The target is the single-stranded DNA-binding protein BPT7 domain-containing protein from bacteria.

Target sequence: MAQKKYPILNTPKGVAVWPNLNAPDTKFKPEGEYTARLAFDPNLPEVQKLISTLEKVRDELFEEFKAEKPAHKKFEVAPVFTEELDKEGEETGRITINFKMKASGVSKKTNKPWTRKPTIFDSKGKEIKNPPTIGGGSVLRVACELGGGGVPSAKKFYLSPKLVGVKLLELVTFGSVTAAGCGFGEDEGGYEADDDTPASGSFDSDESGSDEGDHGGSGDF

Starting minibinder sequence: DEMIRRGKSILISYQKMKNWDMYDFMAQYYKIAKKNKGKKLDPKLEKEILKRIKAAEKDIKKNQ

Co-folded model of the target and the binder:
Amino acid sequence: MAQKKYPILNTPKGVAVWPNLNAPDTKFKPEGEYTARLAFDPNLPEVQKLISTLEKVRDELFEEFKAEKPAHKKFEVAPVFTEELDKEGEETGRITINFKMKASGVSKKTNKPWTRKPTIFDSKGKEIKNPPTIGGGSVLRVACELGGGGVPSAKKFYLSPKLVGVKLLELVTFGSVTAAGCGFGEDEGGYEADDDTPASGSFDSDESGSDEGDHGGSGDF
Amino acid sequence: DEMIRRGKSILISYQKMKNWDMYDFMAQYYKIAKKNKGKKLDPKLEKEILKRIKAAEKDIKKNQ
């Protein structure tokens, strides 16, 4: 892509749907994946603004995608969100957006393996070094990078929001029930956590210069 | 009618599996089927939807 990289986007509050933020999910990708799927109320102005921003970026990336090859002109864009459905297949009135992060890879530039995990912040923006298990129903904000890609078998072009960090506003742990987890009202309180010792939850948390921001190149989509 | 029922079952299954890529993919076809409930679909579009439903059902069976 010849265009500049888009800035980090912060979402409004959303309710997490089966998040995987504490350990990588290797079920479908051996390199592992962290995920946060958020449900939003589309009647809120901030959510409408989010959707508009995502659609604008998707369409700009799609124009660049079409310009790359003649065959790409037959593609169609996919929606930036999916309507939330209840167990009966009926719309709940919320929309969902999926955010995901590749957990590991090998840098093509340095040929070194790398790992990463999402940074989790409390409601005041302080990093939680030992985050609790974050379960479905938790209230989060997500920081993401925006990219896109085509799926040739489907002839669809997708916006691919890349998870960068999470702000934890209300916690639901495994087996817990809260007002936000039940979809009750507005909860303006936020989760706050004290820092543990800096090395807590990390084995050799050295930050070598070669690990900083070094992605796996083209394989990081 | 039957496309809608099978589509719902597929979406529930992918949700339980946390296969969000396939969930979002199949949700597009489910939306088309619901939007055209009680109407005759273009035969080419209907064939595509049924093809995708059959493929998803097979995929879910393999990965349960």

No experiment stands behind the structures or binding outcomes described here; all are computed predictions.

## Variant 1: M17Q

Is M17Q, in the binder's first helix, predicted to make it stickier to the target?

Result: No, it is predicted to be about equally sticky. The backbone of binder Met17 hydrogen-bonds to target Lys27, whereas Gln17 rests against target Phe28, apparently an even trade. The starting design remains the template, the best design so far and the basis for the next variant.

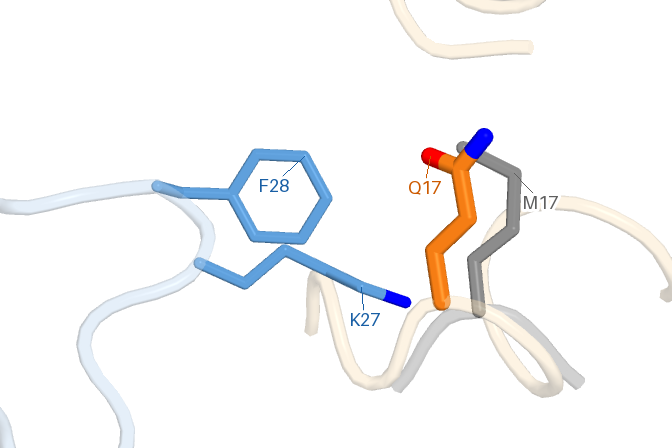
M17Q beside target Lys27 and Phe28, with the old side chain in gray, the new one in orange and target residues in blue. In every panel, a dashed line is a polar contact in that particular model; some don't hold up in repeat predictions, and the text doesn't count them.

## Variant 2: A55K

Does A55K, in the binder's third helix, raise predicted binding?

Result: It doesn't; predicted binding is flat. Neither alanine nor the longer, positively charged lysine keeps a steady contact with the target, and the edit is left behind.

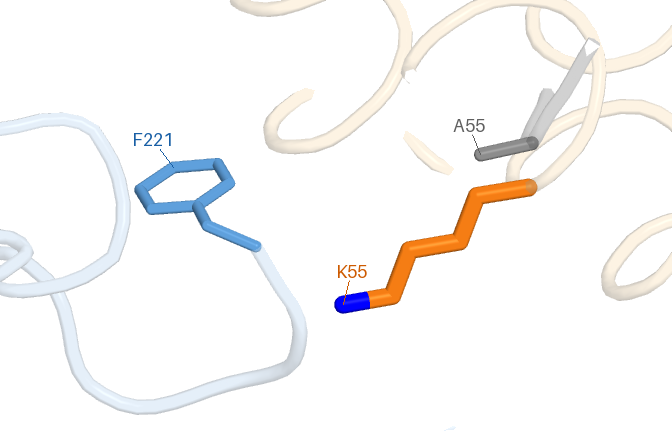
A55K, shown with target Phe221.

## Variant 3: L11V

With L11V in the first helix, does the binder lose or gain predicted affinity?

Result: It gains predicted affinity. Binder Leu11 only grazes target Leu85, while the shorter Val11 nestles against it. Binder Tyr23 also gains contact with target Arg37 and Leu85, although binder Met17 loses its backbone hydrogen bond to target Lys27. The smaller hydrophobic side chain may let the helices settle more closely around Leu85. L11V enters the template.

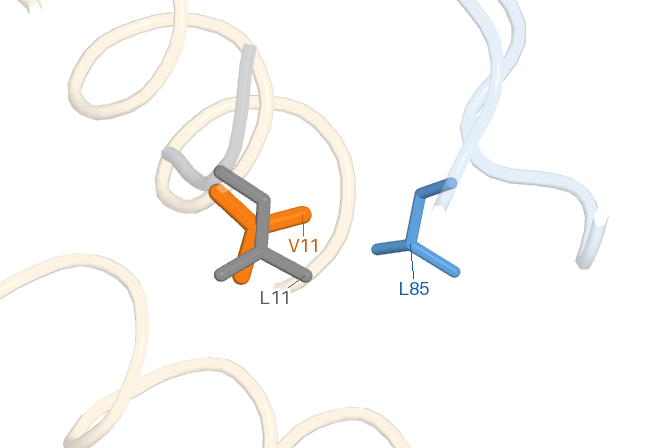
L11V next to target Leu85.

## Variant 4: D24A and R52A

Do D24A in the second helix and R52A in the third improve the binder's computed affinity?

Result: No, computed affinity drops sharply. Binder Asp24 forms a salt bridge with target Arg37 and a hydrogen bond with target Thr82; alanine merely touches Thr82. Replacing binder Arg52 removes a hydrogen bond to the backbone of target Ser153. Losing these polar links probably explains the drop, but this variant cannot apportion it between the edits. Neither is kept.

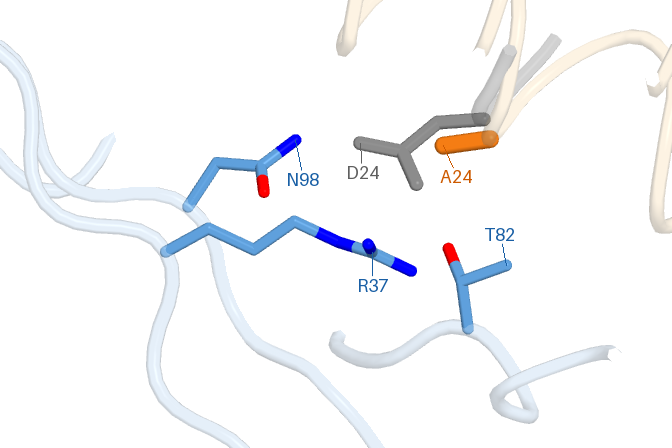
D24A among target Arg37, Thr82 and Asn98.

## Variant 5: K18H

Is modelled binding worse or better with K18H, in the loop after the binder's first helix?

Result: Neither; modelled binding is essentially unchanged. Histidine lies against target Trp18 just as lysine does. Elsewhere, gains such as a hydrogen bond from binder Gln15 to the backbone of target Leu85 may offset losses such as binder Trp20's contact with target Asn98. The template keeps Lys18.

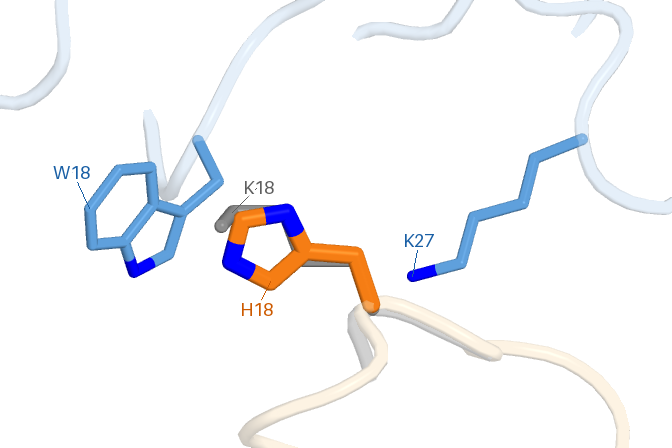
K18H near target Trp18 and Lys27.

## Variant 6: W20F

Could W20F, in the binder's second helix, weaken the predicted interaction?

Result: Yes, it is predicted to weaken it. Binder Trp20 spans target Val17, Arg37 and Asn98. Phenylalanine keeps Arg37 and reaches target Trp18 but gives up Val17 and Asn98, while binder Tyr23 slips off target Thr82. In this template, the smaller ring seems to cover the patch less well. The template stays as it is.

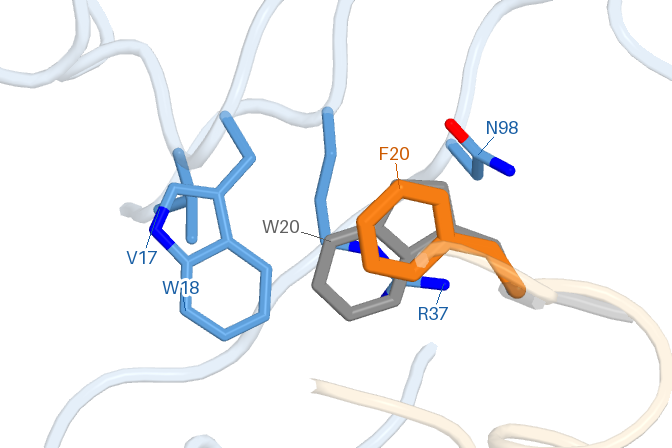
W20F with target Val17, Trp18, Arg37 and Asn98.

## Variant 7: D24L

Is D24L, in the second helix, expected to make the binder stickier?

Result: No, it is expected to be far less sticky. Leucine is close to aspartate in shape but can supply neither the salt bridge to target Arg37 nor the hydrogen bond to target Thr82. The variant cannot be placed reliably on the target, so its contacts are unknown. Still, this single edit suggests that the carboxylate of binder Asp24 matters, and the template retains it.

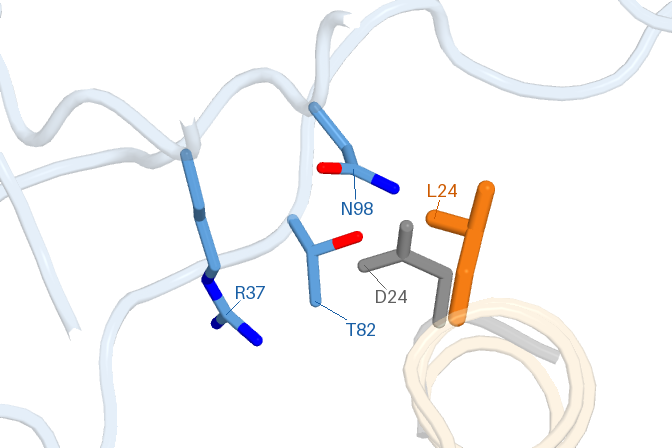
D24L with target Arg37, Thr82 and Asn98.

## Variant 8: A27M

Does A27M, in the binder's second helix, raise computed binding?

Result: It doesn't; computed binding is about level. Binder Ala27 hardly reaches target Thr82, while methionine stretches across target Thr82 and Leu85. However, among other shifts, binder Tyr30 loses target Leu85 and binder Tyr23 loses target Arg37, so the added bulk may just redistribute the packing. The template is unchanged.

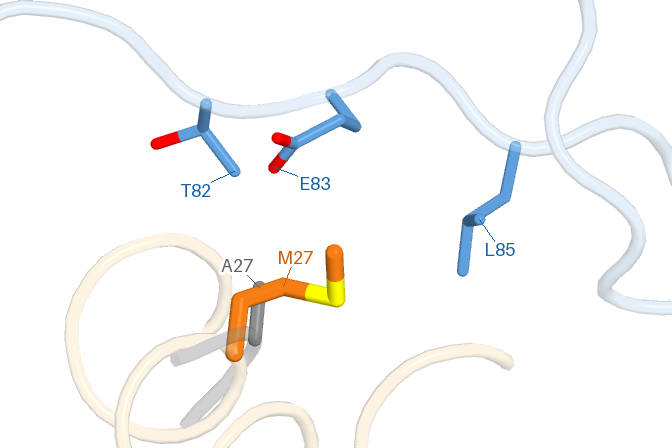
A27M beside target Thr82, Glu83 and Leu85.

## Variant 9: W20F and A27M

Does combining W20F and A27M in the second helix lose or gain predicted affinity relative to the template?

Result: It gains predicted affinity. Binder Phe20 sits against target Trp18 and Arg37, giving up tryptophan's contacts with Val17 and Asn98, and binder Met27 covers target Thr82 and Leu85. Binder Tyr23 adds a hydrogen bond to the backbone of target Glu83, which neither single edit produces.

Alone, W20F is unfavorable and A27M neutral, so the gain belongs to the pair. Perhaps a smaller ring and a longer side chain two turns along together let the helix seat differently. Both edits join L11V in the template.

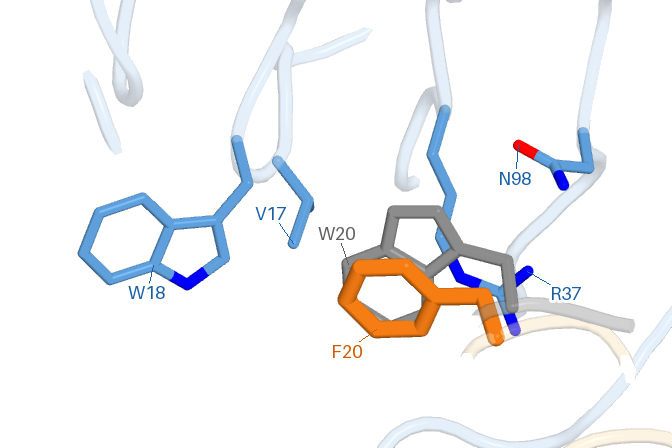
W20F in the double variant, with target Val17, Trp18, Arg37 and Asn98.

## Variant 10: F20N

Does F20N, in the second helix, improve the binder's modelled affinity?

Result: No, modelled affinity drops. Binder Phe20 leans on target Trp18 and Arg37; asparagine hydrogen-bonds to both and touches target Asn98. Binder Asp21 gains a salt bridge to target Lys29 but also approaches the like-charged target Glu33. The new hydrogen bonds may not repay the lost aromatic surface and the cost of drawing polar groups out of water. Phe20 stays.

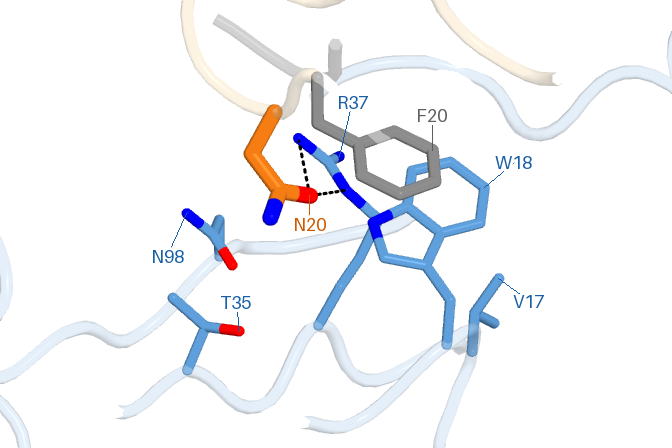
F20N with target Val17, Trp18, Thr35, Arg37 and Asn98.

## Variant 11: F20I

Is predicted binding worse or better with F20I at the same binder position?

Result: Predicted binding is much worse. Isoleucine meets target Trp18 and Arg37 as phenylalanine does, so the contacts alone do not explain the fall. One possibility is that a branched aliphatic group cannot match a flat ring against tryptophan and the planar, charged end of arginine. The edit is dropped.

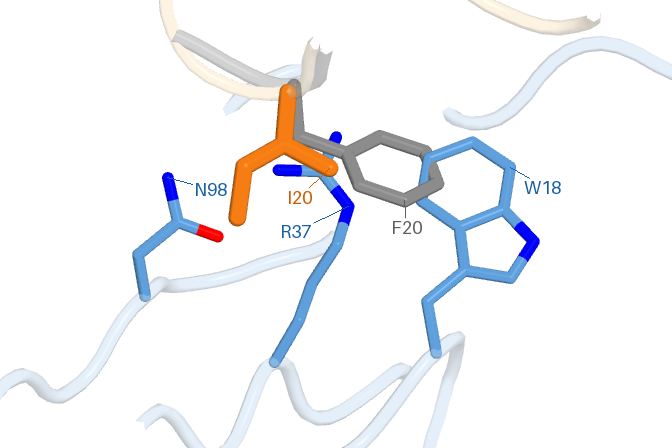
F20I with target Trp18, Arg37 and Asn98, the old binder laid onto the new pose.

## Variant 12: K18G and Q28I

Could K18G in the binder's loop and Q28I in its second helix weaken the modelled interaction?

Result: Unlikely; it is predicted to stay similar. Without lysine's side chain, binder Gly18 only brushes target Trp18. Binder Ile28 keeps glutamine's contact with target Pro79 but loses its hydrogen bonds to target Lys156 and Tyr158. The lost contacts seem dispensable, unless the two edits offset each other. Neither is carried forward.

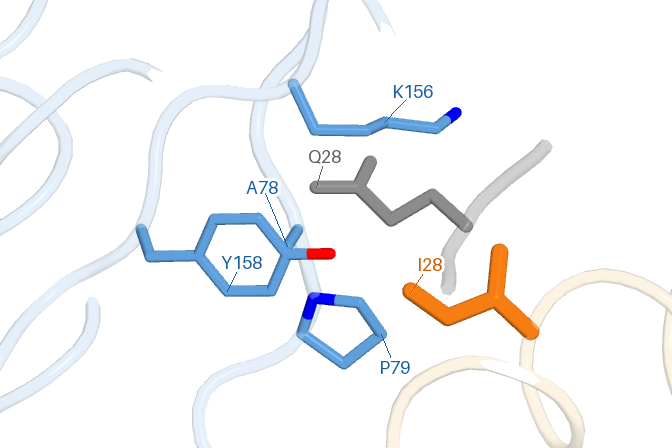
Q28I near target Ala78, Pro79, Lys156 and Tyr158.

## Variant 13: D1N

Is D1N, at the binder's amino terminus, predicted to make it stickier?

Result: Yes, it is predicted to be stickier. The contacts offer no explanation, since neither residue steadily touches the target. The edit removes a negative charge, which might suit a site with an acidic loop, but that is conjecture. D1N becomes part of the template.

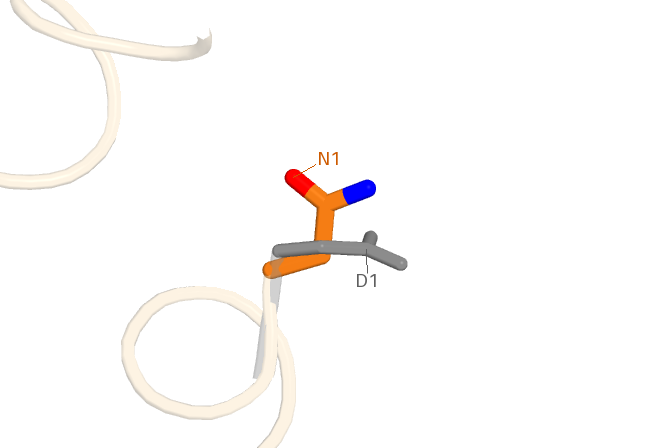
D1N, with no target residue close enough to be drawn.

## Variant 14: Y23L and D24E

Do Y23L and D24E, neighbors in the binder's second helix, raise predicted binding?

Result: They don't; they lower predicted binding greatly. Binder Tyr23 lies against target Thr82 and Leu85 and hydrogen-bonds to the target backbone at Glu83 and Leu85, whereas leucine just skims target Arg37. Binder Glu24 keeps aspartate's charge yet loses the salt bridge to Arg37 and the hydrogen bond to Thr82, suggesting that reach matters as well as charge. Either edit could account for much of the loss, and both are discarded.

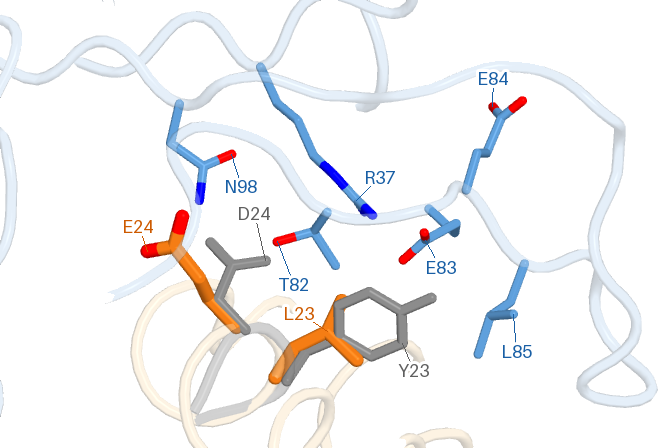
Y23L and D24E with target Arg37, Thr82 through Leu85, and Asn98.

## Variant 15: K8Q

With K8Q in the first helix, does the binder lose or gain computed affinity?

Result: Neither gain nor loss is predicted. Binder Lys8 hydrogen-bonds to the backbone of target Glu88, touches target Gly89 and forms a salt bridge with target Glu90. Glutamine replaces these with a hydrogen bond to the Gly89 backbone. The salt bridge may be worth little, as is common where water competes for the charges. The template keeps Lys8.

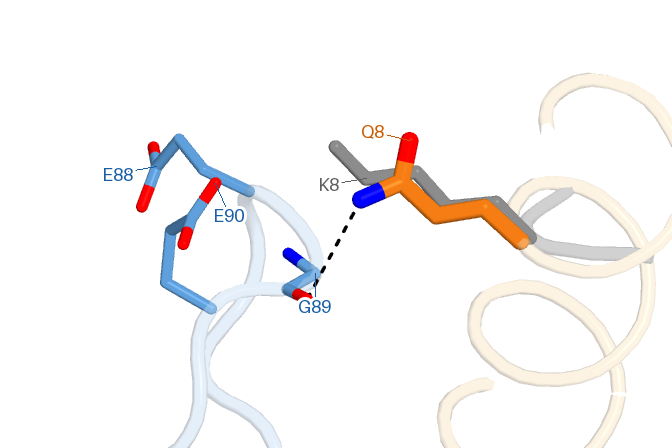
K8Q beside target Glu88, Gly89 and Glu90.

## Variant 16: K8R

Does K8R, at the same position, improve the binder's predicted affinity?

Result: No, predicted affinity is steady. Arginine preserves the positive charge but loses lysine's hydrogen bond and salt bridge, making only glancing contact with target Glu88 and Gly89. This again suggests that little depends on those bonds, and the template stands.

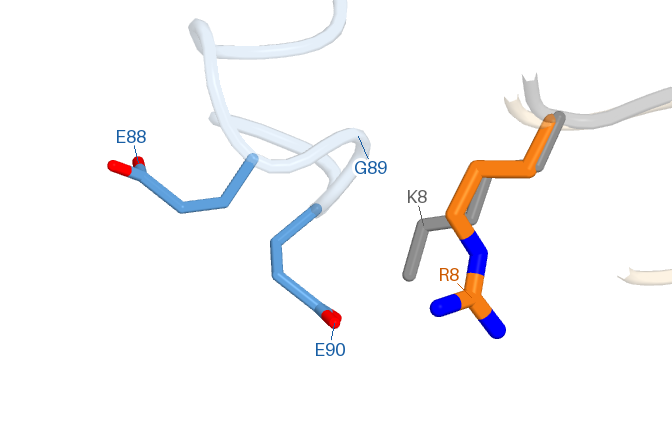
K8R beside target Glu88, Gly89 and Glu90.

## Variant 17: Y23R

Is computed binding worse or better with Y23R, in the binder's second helix?

Result: Computed binding is worse. Arginine hydrogen-bonds to target Thr82 and the backbone of target Glu83, but it loses tyrosine's hold on target Leu85 and brings a positive charge close to target Arg37. Binder Phe20 also parts from Arg37, and binder Lys18 from target Trp18. Repulsion and lost packing plausibly both contribute. Tyr23 stays.

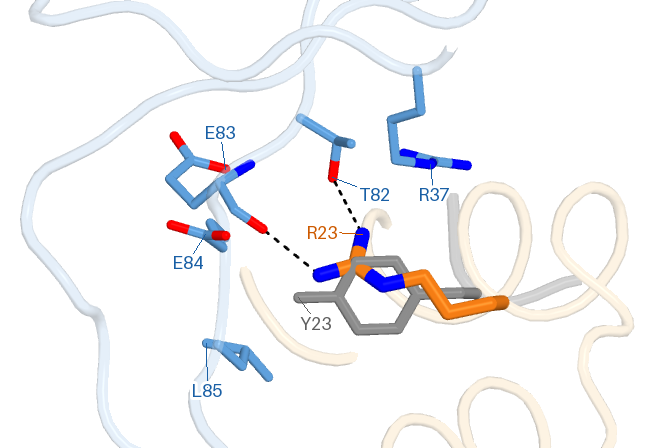
Y23R with target Arg37 and Thr82 through Leu85.

## Variant 18: F20P

Could F20P, near the start of the binder's second helix, weaken the predicted interaction?

Result: Yes, a weaker interaction is expected. Proline keeps phenylalanine's contacts with target Trp18 and Arg37 and adds target Asn98, while binder Gln15 gains contact with Trp18 and a hydrogen bond to the backbone of target Asp86. These gains do not account for the decline; proline's small, nonaromatic ring may simply be a poorer partner for this patch. The edit is not kept.

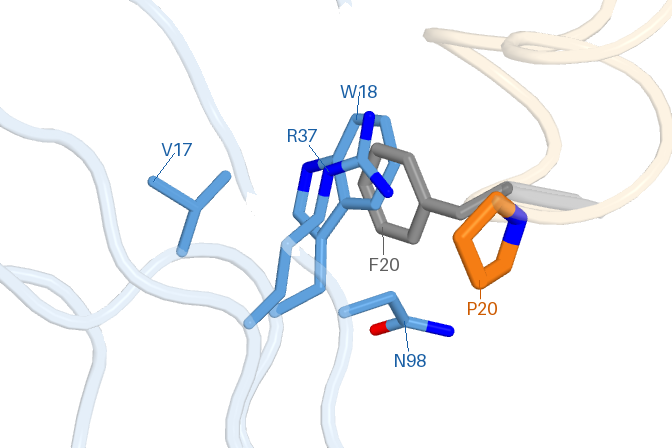
F20P with target Val17, Trp18, Arg37 and Asn98.

## The resulting design

The best design overall carries D1N, L11V, W20F and A27M. It is predicted to bind far better than the starting design, and its interface is modelled with confidence.

Final sequence: NEMIRRGKSIVISYQKMKNFDMYDFMMQYYKIAKKNKGKKLDPKLEKEILKRIKAAEKDIKKNQ

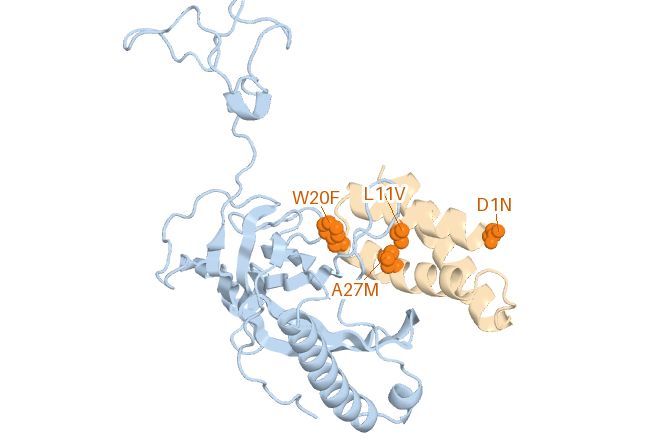
The whole final complex, with the target in pale blue, the binder in pale orange and the side chains changed by D1N, L11V, W20F and A27M as orange spheres.

## What this target wants from a binder

The predictions favor an interface carried by binder positions 20, 23 and 24 in the second helix. Position 24 calls for aspartate, which links target Arg37 and Thr82; every variant that replaces it fares far worse, though only D24L does so in isolation. Position 23 favors tyrosine, which combines packing against target Thr82 and Leu85 with hydrogen bonds to that loop's backbone. Position 20 favors an aromatic ring beside target Arg37, with phenylalanine coming out ahead only when accompanied by binder Met27.

Around this core, the predictions favor a compact valine at binder position 11 against target Leu85 and, for unclear reasons, asparagine over aspartate at position 1. Binder positions 8, 17, 18, 28 and 55 tolerate the edits tried, with no evident benefit.

To preserve predicted binding, avoid replacing binder Asp24, putting a positive charge at position 23 near target Arg37, or using a nonaromatic side chain at position 20, even one that adds contacts.